Designing a nanobody against a Psychromonas protein-disulfide isomerase

The target is a protein-disulfide isomerase from Psychromonas, or possibly one domain of it.

Target sequence: MSSELYFIYDSHCPWSYAATPLVVALTEAFPEMELHAWHCANYDGGNSVGFNTIKAVERESDVTFSQEYVRFADSPKNSIISANLLTWVATKQSDKFLPVLEALQHEHFVNGNSLGKKIDFNELAEDLKLSIPNKVFKEELSKDAMFVQSEISDLQAFMGTAAFPALLLVHNDNAVLLNHAQYIGAPESIVADVQKQLQD

The site spans a helix carrying F158 and M159, strands bearing E4, Y6 and a hydrophobic patch around L177, and a polar loop containing N172 and D173.

Starting nanobody: EVQLVESGGGLVQAGGSLGLSCSASGLTSPILIMGWYRQAPGKQREFVARILAIRNTKYADTVKGRFTISRDNAKNTVYLQMNSLKPEDTAVYYCSSQDSGFEKYWGQGTLVTVSS

This is the structural model for those sequences.
């Protein structure tokens, strides 16, 4: 009841993809813990991921990248529509948030779907049985996604870091910034360490 | 040296209200979390409420709906508005904080007595 996890991420970010299993493990182990998952919309069509980043994530974690995705590692990425969608799901369909995030990441990193334009989401939305409002598919941040950007900026200022992905655990009046790099090679290992934190 | 100073404690009749404040001084880093604990005579210190710099709040079940925590980030001050007070709320109330380096600080406490 008094435990919260803040997850700052981008669904097109390979390190966020590697960190997602940690969030899944924690929410499964601690079902009363509130998840605040905030998409930071880092990719707007002007920047790319790069092959060296993909290699680093493969080396340090168990996540999978398809050849179809890897071939376009240097292509600019656009996560704006994904940010709108995931913010809407987190707000209006919160019980579906992690399944939807995992499905988006699978489509992007494993099936090679760019997820940059409305048409890229048609099959995914049908498969997940989501009645997505049209405002999500604009090529600009929705009002709710823009509000999330201000929340991220405020939290990062007080945490003293703008790095992402970020996992901030808050239990009562105690906060810990969890080092995702320590766990992405064996995600279940985070559960024992967090359980010790919650026994306060 | 970081110091937390509570104020606003006193004697109040059951059903009444009281406002506490706590100011932080000597800071070298921004304050991430501010909160309140309380300790009644012969009992363990218990969590009351906390507020993040982004103003997200949590309350103990025993005070939910009666107490309101707020903060002024510019003044590094946290407030606790206590309404519908009960004799069971009689305790020393302690301010706590955690800075962005995750260092924890405690105040000296302020006594709240609720008479029946």
């Amino acid at each position: 009841m008094s435990s919260e996890l803040y997850f700052i991420y981008d669904s097109h970010c390979p390190w966020s993809y590697a960190a997602t299993p940690l969030v899944v493990a924690l929410t499964e182990a601690f079902p009363e813990m509130e998840l605040h998952a905030w998409h930071c919309a880092n990719y707007d069509g002007g920047n790319s991921v790069g092959f060296n980043t993909i290699k680093a994530v493969e080396r340090e974690s168990d996540v999978t990248f398809s050849q179809e995705y890897v071939r376009f590692a240097d292509s600019p990425k656009n996560s704006i529509i994904s940010a709108n969608l995931l913010t809407w799901v987190a707000t209006k369909q919160s019980d579906k948030f992690l399944p939807v995030l995992e499905a988006l990441q699978h489509e992007h990193f494993v099936n090679g779907n760019s997820l940059g334009k409305k048409i890229d989401f048609n099959e995914l939305a049908e498969d997940l049985k989501l009645s997505i409002p049209n405002k999500v598919f604009k090529e600009e941040l929705s009002k709710d996604a823009m509000f999330v950007q201000s929340e991220i900026s405020d939290l990062q200022a007080f945490m003293g870091t703008a790095a992402f992905p970020a996992l901030l655990l808050v239990h009562n009046d105690n906060a810990v910034l969890l080092n995702h790099a320590q766990y992405i090679g064996a995600p279940e290992s985070i559960v024992a360490d967090v359980q010790k934190q919650l026994q306060d | 040296e970081v110091q937390l100073v509570e104020s606003g404690g006193g004697l109040v009749q059951a059903g009444g209200s009281l406002g506490l404040s706590c100011s932080a001084s000597g800071l070298t880093s921004p304050i991430l979390i501010m909160g309140w604990y309380r300790q009644a005579p012969g009992k363990q210190r218990e969590f009351v409420a906390r507020i993040l710099a982004i103003r997200n709040t949590k309350y103990a079940d025993t005070v939910k709906g009666r107490f309101t925590i707020s903060r002024d980030n510019a003044k590094n001050t946290v407030y606790l508005q206590m309404n519908s007070l009960k004799p069971e709320d009689t305790a020393v109330y302690y301010c706590s904080s955690q800075d962005s380096g995750f260092e924890k600080y405690w105040g000296q406490g302020t006594l709240v007595t609720v008479s029946s």

Numbering runs sequentially along each chain and follows no antibody scheme. Each variant is built from and compared with the current lead, initially this starting nanobody. All structures and outcomes here are computed predictions, untested by experiment.

1. What happens with I54->T in CDR2 and K104->V in CDR3? Result: The pair is predicted to weaken binding greatly. In the lead, I54 rests against target W38, D154 and L155, while K104 forms a salt bridge and a backbone hydrogen bond with target D173. The variant has no reliable placement. Losing hydrophobic surface, positive charge or both could be responsible.

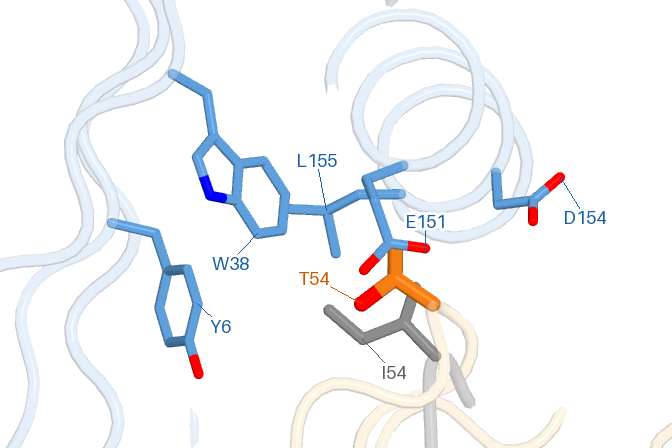
I54->T near target W38, D154 and L155, with the old side chain gray, the new one orange and target residues blue. In every panel, a dashed line is a polar contact in that particular model; the description keeps to bonds found in a majority of the models.

2. How do R50->I in CDR2 and S100->W in CDR3 fare? Result: They are expected to reduce affinity sharply. R50 pairs with target E4 and hydrogen-bonds to the backbone of target N172, which an isoleucine side chain cannot do. Tryptophan adds bulk where S100 meets target M159. No dependable complex emerges to show the new contacts.

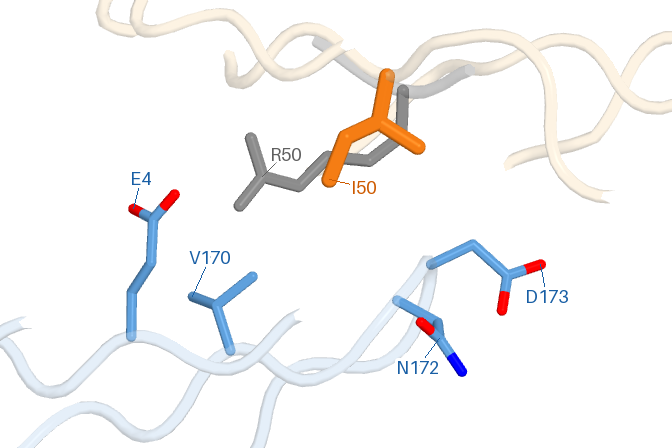
R50->I beside target E4, V170, N172 and D173.

3. What about P30->L in CDR1 with S100->N? Result: This variant is predicted to strengthen binding and becomes the current lead. Positions 30 and 100 still touch target F158 and M159, respectively, and binder N73 now reaches F158 too. Replacing a rigid proline may let CDR1 settle against the helix, though either substitution could contribute.

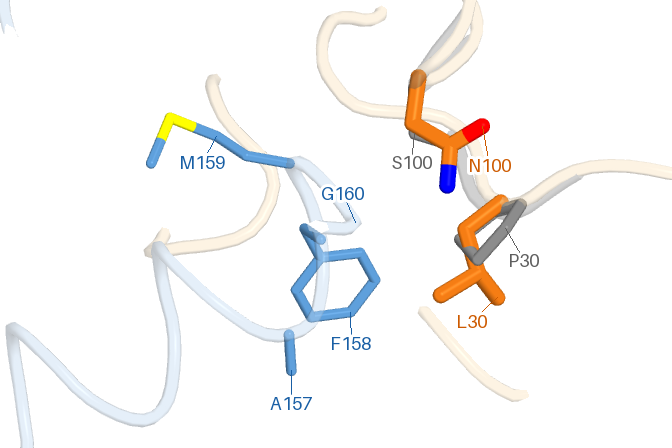
P30->L and S100->N near target A157, F158, M159 and G160.

4. What follows from L32->M in CDR1 and L52->R in CDR2? Result: A large loss of affinity is expected. L32 lies against target F158, and L52 against target Y6 and V170. The variant cannot be placed with confidence. A long, charged arginine may suit that largely nonpolar spot poorly, although methionine could share the blame.

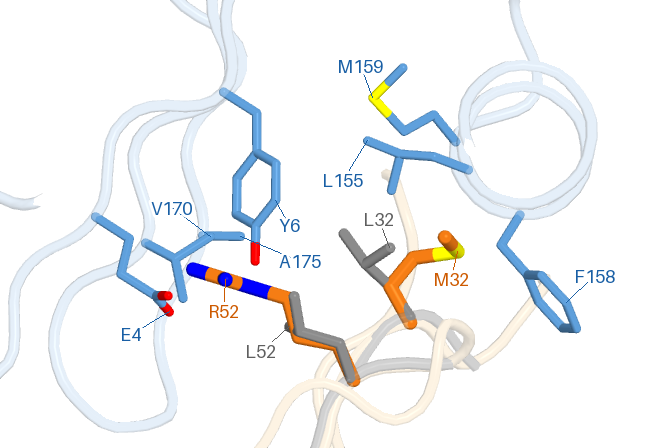
L32->M and L52->R laid onto the earlier design's pose, near target Y6, F158 and V170.

5. What if I33->L in CDR1 accompanies the reversion N100->S? Result: Together they are predicted to strengthen binding greatly, giving a new lead. L33 keeps contact with target D173 and N174 but leaves A175, and S100 only grazes target M159, where N100 packed. Elsewhere, binder F47 gains target S2 and D173, and R50 hydrogen-bonds to the S2 backbone, while binder Y37 and N73 lose D173 and F158, respectively. The interface may be resettling, but this mixed exchange does not clearly explain so large a gain.

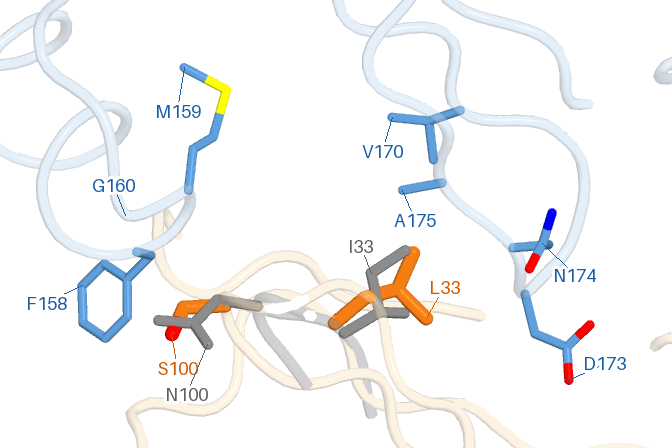
I33->L and N100->S with target M159, D173, N174 and A175.

6. How does the lead respond to L52->K plus Q98->L in CDR3? Result: The combination is expected to reduce affinity steeply. L52 contacts target Y6 and V170, and Q98 hydrogen-bonds to target N174 and the A175 backbone. The variant's position is uncertain, plausibly because it puts charge at a hydrophobic contact and removes hydrogen bonding at a polar one.

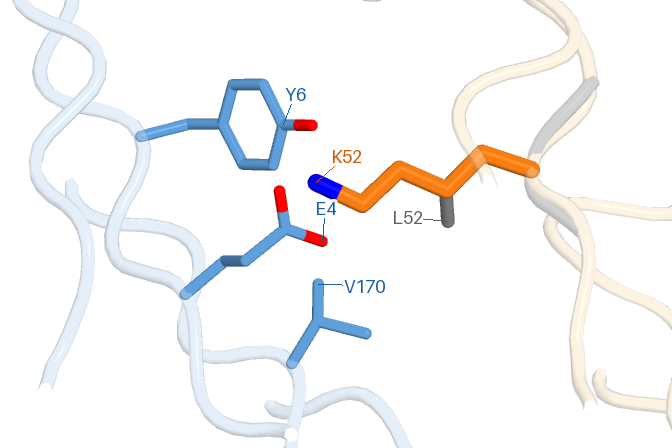
L52->K laid onto the earlier design's pose, near target E4, Y6 and V170.

7. What do I54->L and N56->R do within CDR2? Result: Predicted binding is about unchanged, so the lead stays. Position 54 trades target Y6, W38, D154 and L155 for F158. R56 keeps the hydrogen bond to target Y6, loses the one to E4, and adds W38 packing and an E151 salt bridge. Binder R55 also pairs with target E151 and D154, while R50 and Q98 give up bonds to target S2 and N174. Gains and losses appear to cancel.

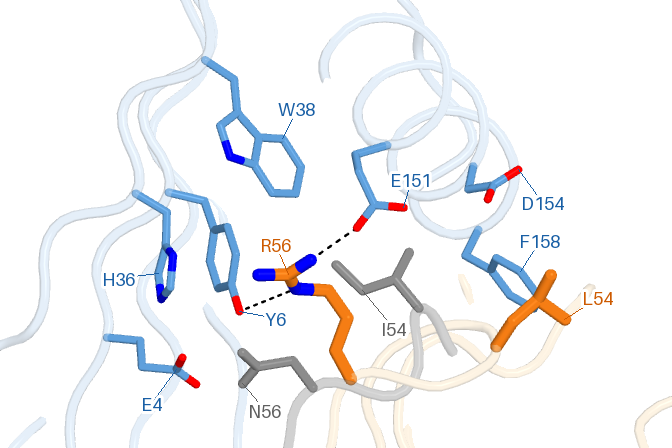
I54->L and N56->R among target Y6, W38, E151, D154 and F158.

8. What happens when R50->I is paired with S100->D? Result: Binding is predicted to weaken severely, and no reliable complex forms in the prediction. Isoleucine cannot reproduce R50's salt bridge to target E4 or its bonds to the target backbone at S2 and N172. Aspartate adds charge where S100 skims the helix. The echo of variant 2 points toward R50, without isolating it.

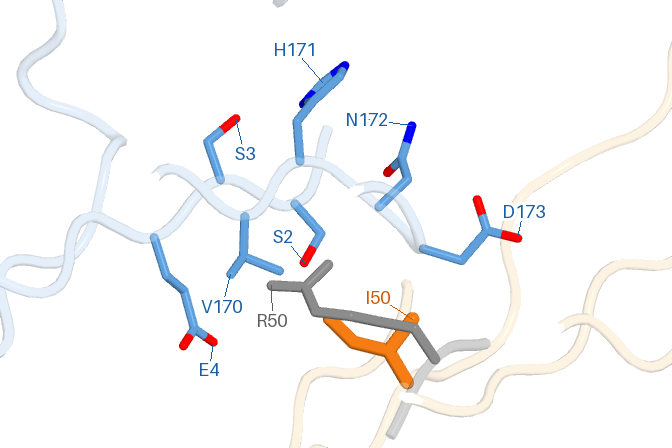
R50->I near target S2, E4, V170 and N172.

9. How about I31->L in CDR1 with R50->W? Result: These substitutions are expected to reduce affinity greatly. Position 31 only brushes target F158 either way. W50 lies against target E4, V170, N172 and D173 and retains the N172 backbone bond, but the E4 salt bridge and S2 bond disappear. Binder N56 also loses its bond to E4. Aromatic packing seems a poor replacement for arginine's charge.

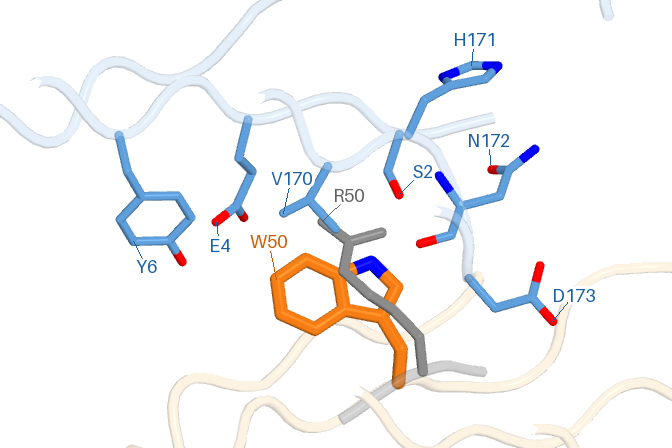
R50->W beside target E4, V170, N172 and D173.

10. What comes of A53->G and R55->G in CDR2? Result: The pair is expected to enhance affinity and is carried forward as the current lead. G53 largely gives up alanine's contact with target F158, and position 55 has no steady partner before or after. However, binder I54 gains F158 and L30 gains target A157, even as F47 and R50 lose target S2 and Q98 loses its bond to target N174. Glycine's backbone freedom may help neighboring residues fit the helix.

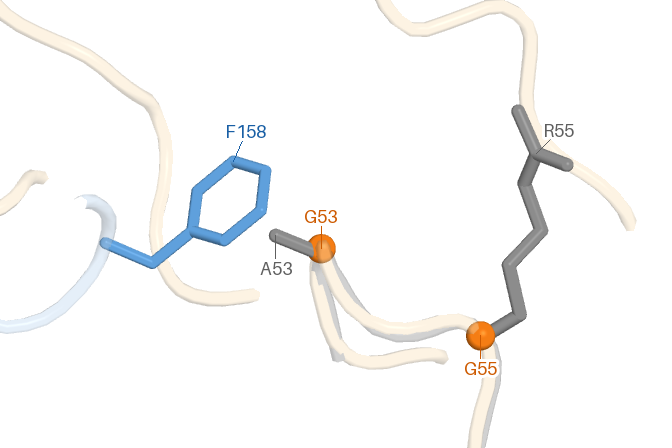
A53->G and R55->G with target F158.

11. What is the effect of S100->P and K104->Y? Result: Much weaker binding is predicted. P100 packs against target F158, which serine only grazed. Y104 touches and hydrogen-bonds to target D173, but lacks lysine's salt bridge. The missing charge may be costly, or proline may constrain CDR3 unfavorably.

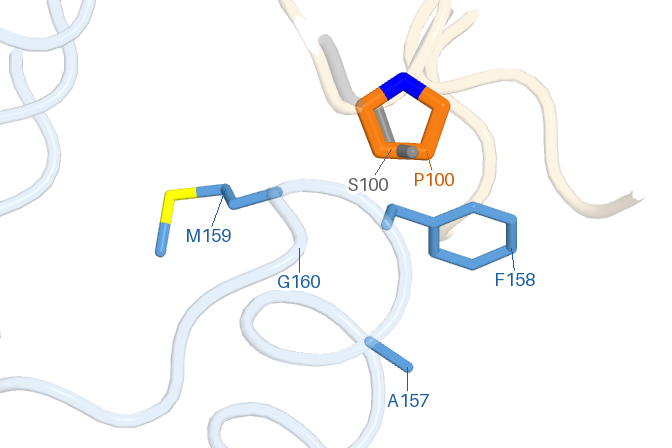
S100->P beside target A157, F158, M159 and G160.

12. Where do L52->I and the CDR3 substitution F102->L take the design? Result: They are predicted to weaken binding. I52 keeps target Y6 but loses V170. F102 spans target L168, A175, V176 and L177, whereas L102 reaches only L177. Both replacements remain hydrophobic, so shape and reach probably matter here.

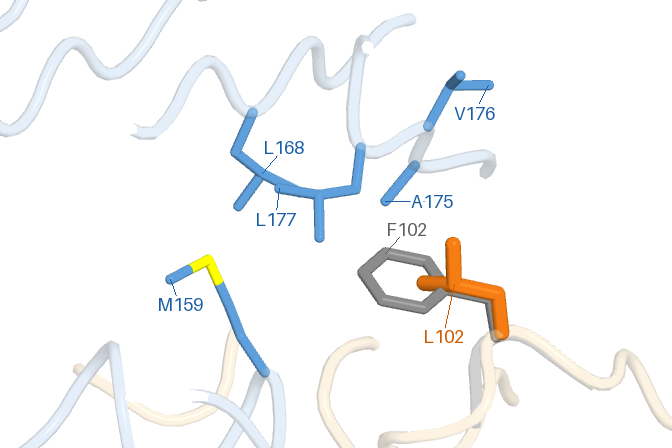
F102->L against target L168, A175, V176 and L177.

13. How do N56->F and S100->L compare with the lead? Result: Affinity is expected to fall sharply. Phenylalanine cannot supply N56's hydrogen bond to target Y6, and leucine enlarges a residue that only skims target A157 through G160. Crowding is possible, but the variant has no trustworthy placement to confirm it.

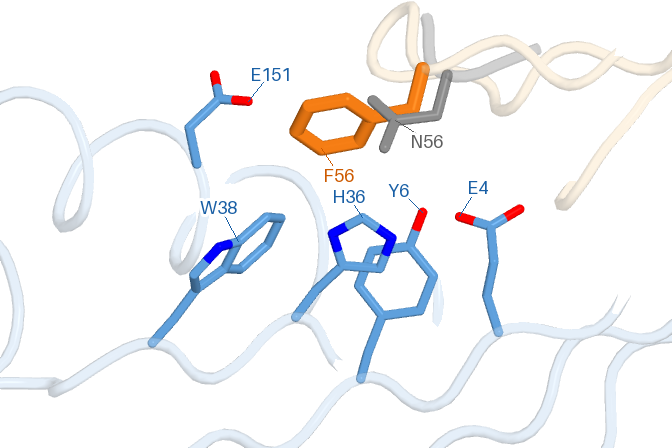
N56->F near target E4, Y6, H36 and W38.

14. What about L52->V with N56->D? Result: This pair is expected to reduce affinity. The shorter valine hardly reaches target Y6 and V170, where leucine packed. D56 preserves the hydrogen bond to Y6 but brings a negative charge close to target E4. Looser packing and charge repulsion are both plausible causes.

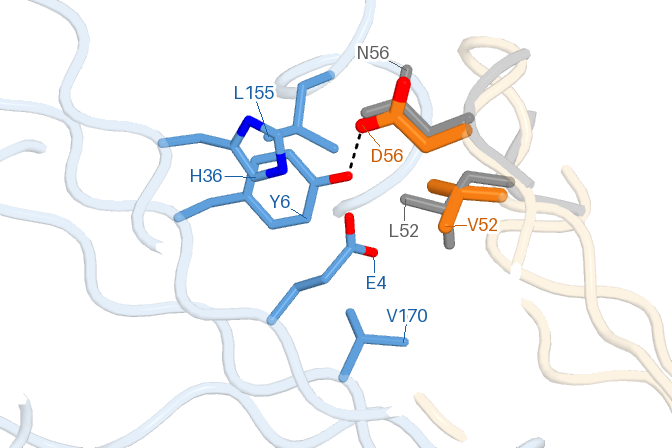
L52->V and N56->D among target E4, Y6, L155 and V170.

15. What happens when G53->L joins F102->L? Result: The variant is predicted to weaken binding greatly and lacks a dependable bound arrangement. It removes the aromatic ring covering target L168 and A175 through L177, and adds bulk where G53 grazes target F158. The drop exceeds that of variant 12, hinting that position 53 accommodates leucine poorly.

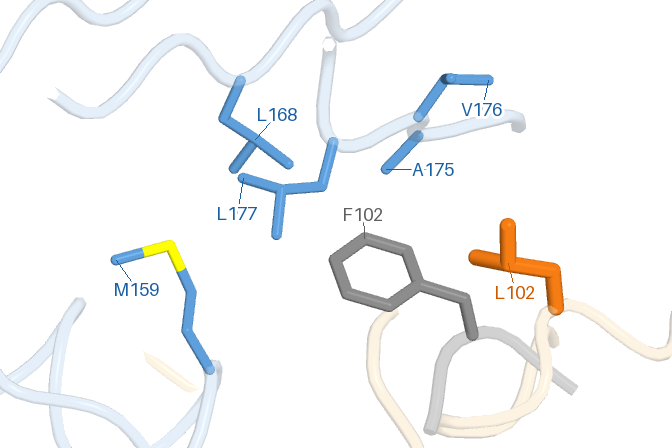
F102->L near target M159, L168, A175, V176 and L177.

16. How do L30->G and S100->N play out? Result: They are expected to reduce affinity substantially. G30 loses leucine's contacts with target A157 and F158. N100 packs against target M159 and G160, and binder L32 gains M159 and A175, evidently without compensating. Since S100->N also appears in the favorable variant 3, losing L30 is the likelier cause, although the surrounding sequence differs.

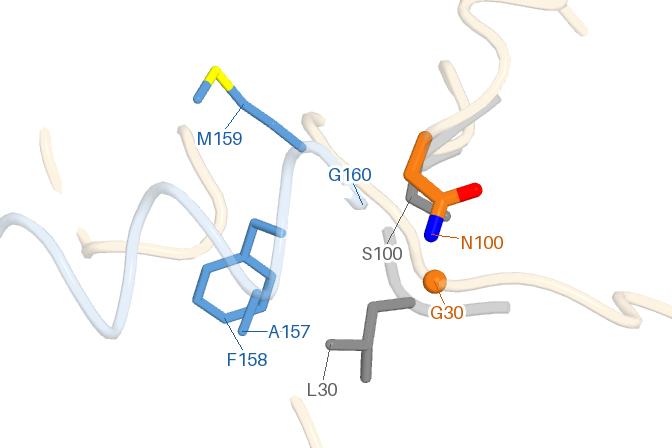
L30->G and S100->N with target A157, F158, M159 and G160.

17. What do Q98->T and S100->M bring? Result: Binding is predicted to weaken greatly. T98 hydrogen-bonds to the target backbone at D173 instead of A175, while binder K104 loses its own bond to that backbone and F47 loses contact with D173. M100 packs against target F158 and M159 more than serine did, but this apparently cannot offset the rearranged polar contacts.

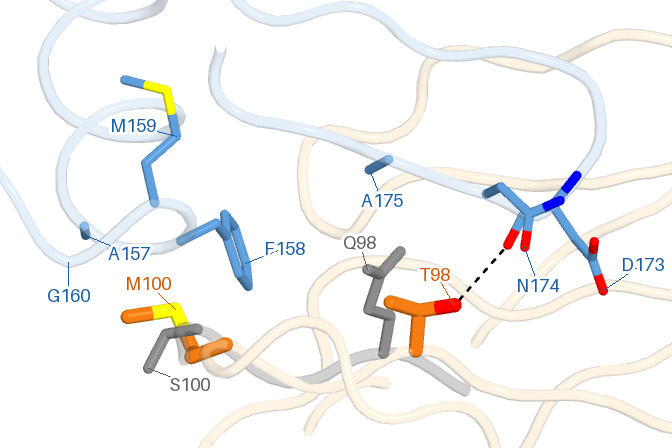
Q98->T and S100->M near target F158, M159, D173 and A175.

The best design overall is variant 10, which carries P30->L, I33->L, A53->G and R55->G, with position 100 back at serine. Its interface is modelled confidently, and it is predicted to bind much more strongly than the starting nanobody.

Final sequence: EVQLVESGGGLVQAGGSLGLSCSASGLTSLILLMGWYRQAPGKQREFVARILGIGNTKYADTVKGRFTISRDNAKNTVYLQMNSLKPEDTAVYYCSSQDSGFEKYWGQGTLVTVSS

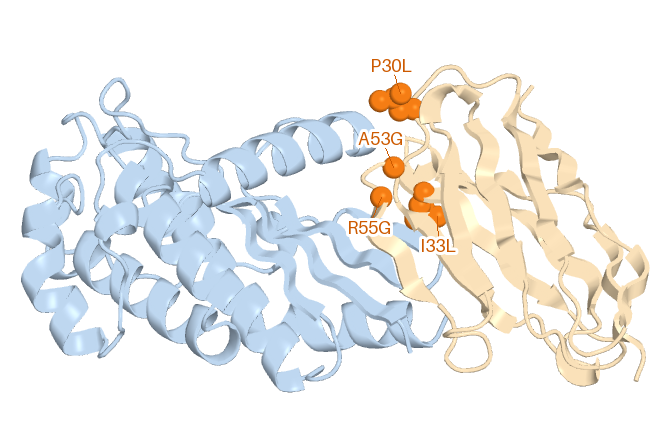
The final complex, with the target pale blue, the binder pale orange and side chains that differ from the start as orange spheres.

What does this target want from a binder? Every variant changes two residues, so preferences at single positions remain inferences. The predictions favor positive side chains facing the target's acids: binder R50 at E4, K104 at D173 and the unvaried K58 at E34. They also favor neutral hydrogen-bonding groups, with binder N56 at target Y6 and Q98 at the target's A175 backbone. In the final model, binder Y37 and S96 hydrogen-bond to D173 as well.

Around these polar contacts, the predictions favor hydrophobic side chains of the appropriate shape. Binder L30, L32 and I54 gather around target F158, L33 sits against target D173 and N174, L52 reaches target Y6 and V170, and aromatic F102 covers the patch around target L177. Small residues suit the positions alongside, with glycine at binder 53 and 55 and serine at 100.

The predictions argue against removing the binder's charge at 50 or 104, putting charge or a beta-branched residue at 52, placing an acid near target E4, or trimming the side chains at 30, 98 or 102. Extra packing from position 100 does not rescue any variant that gives up these established contacts.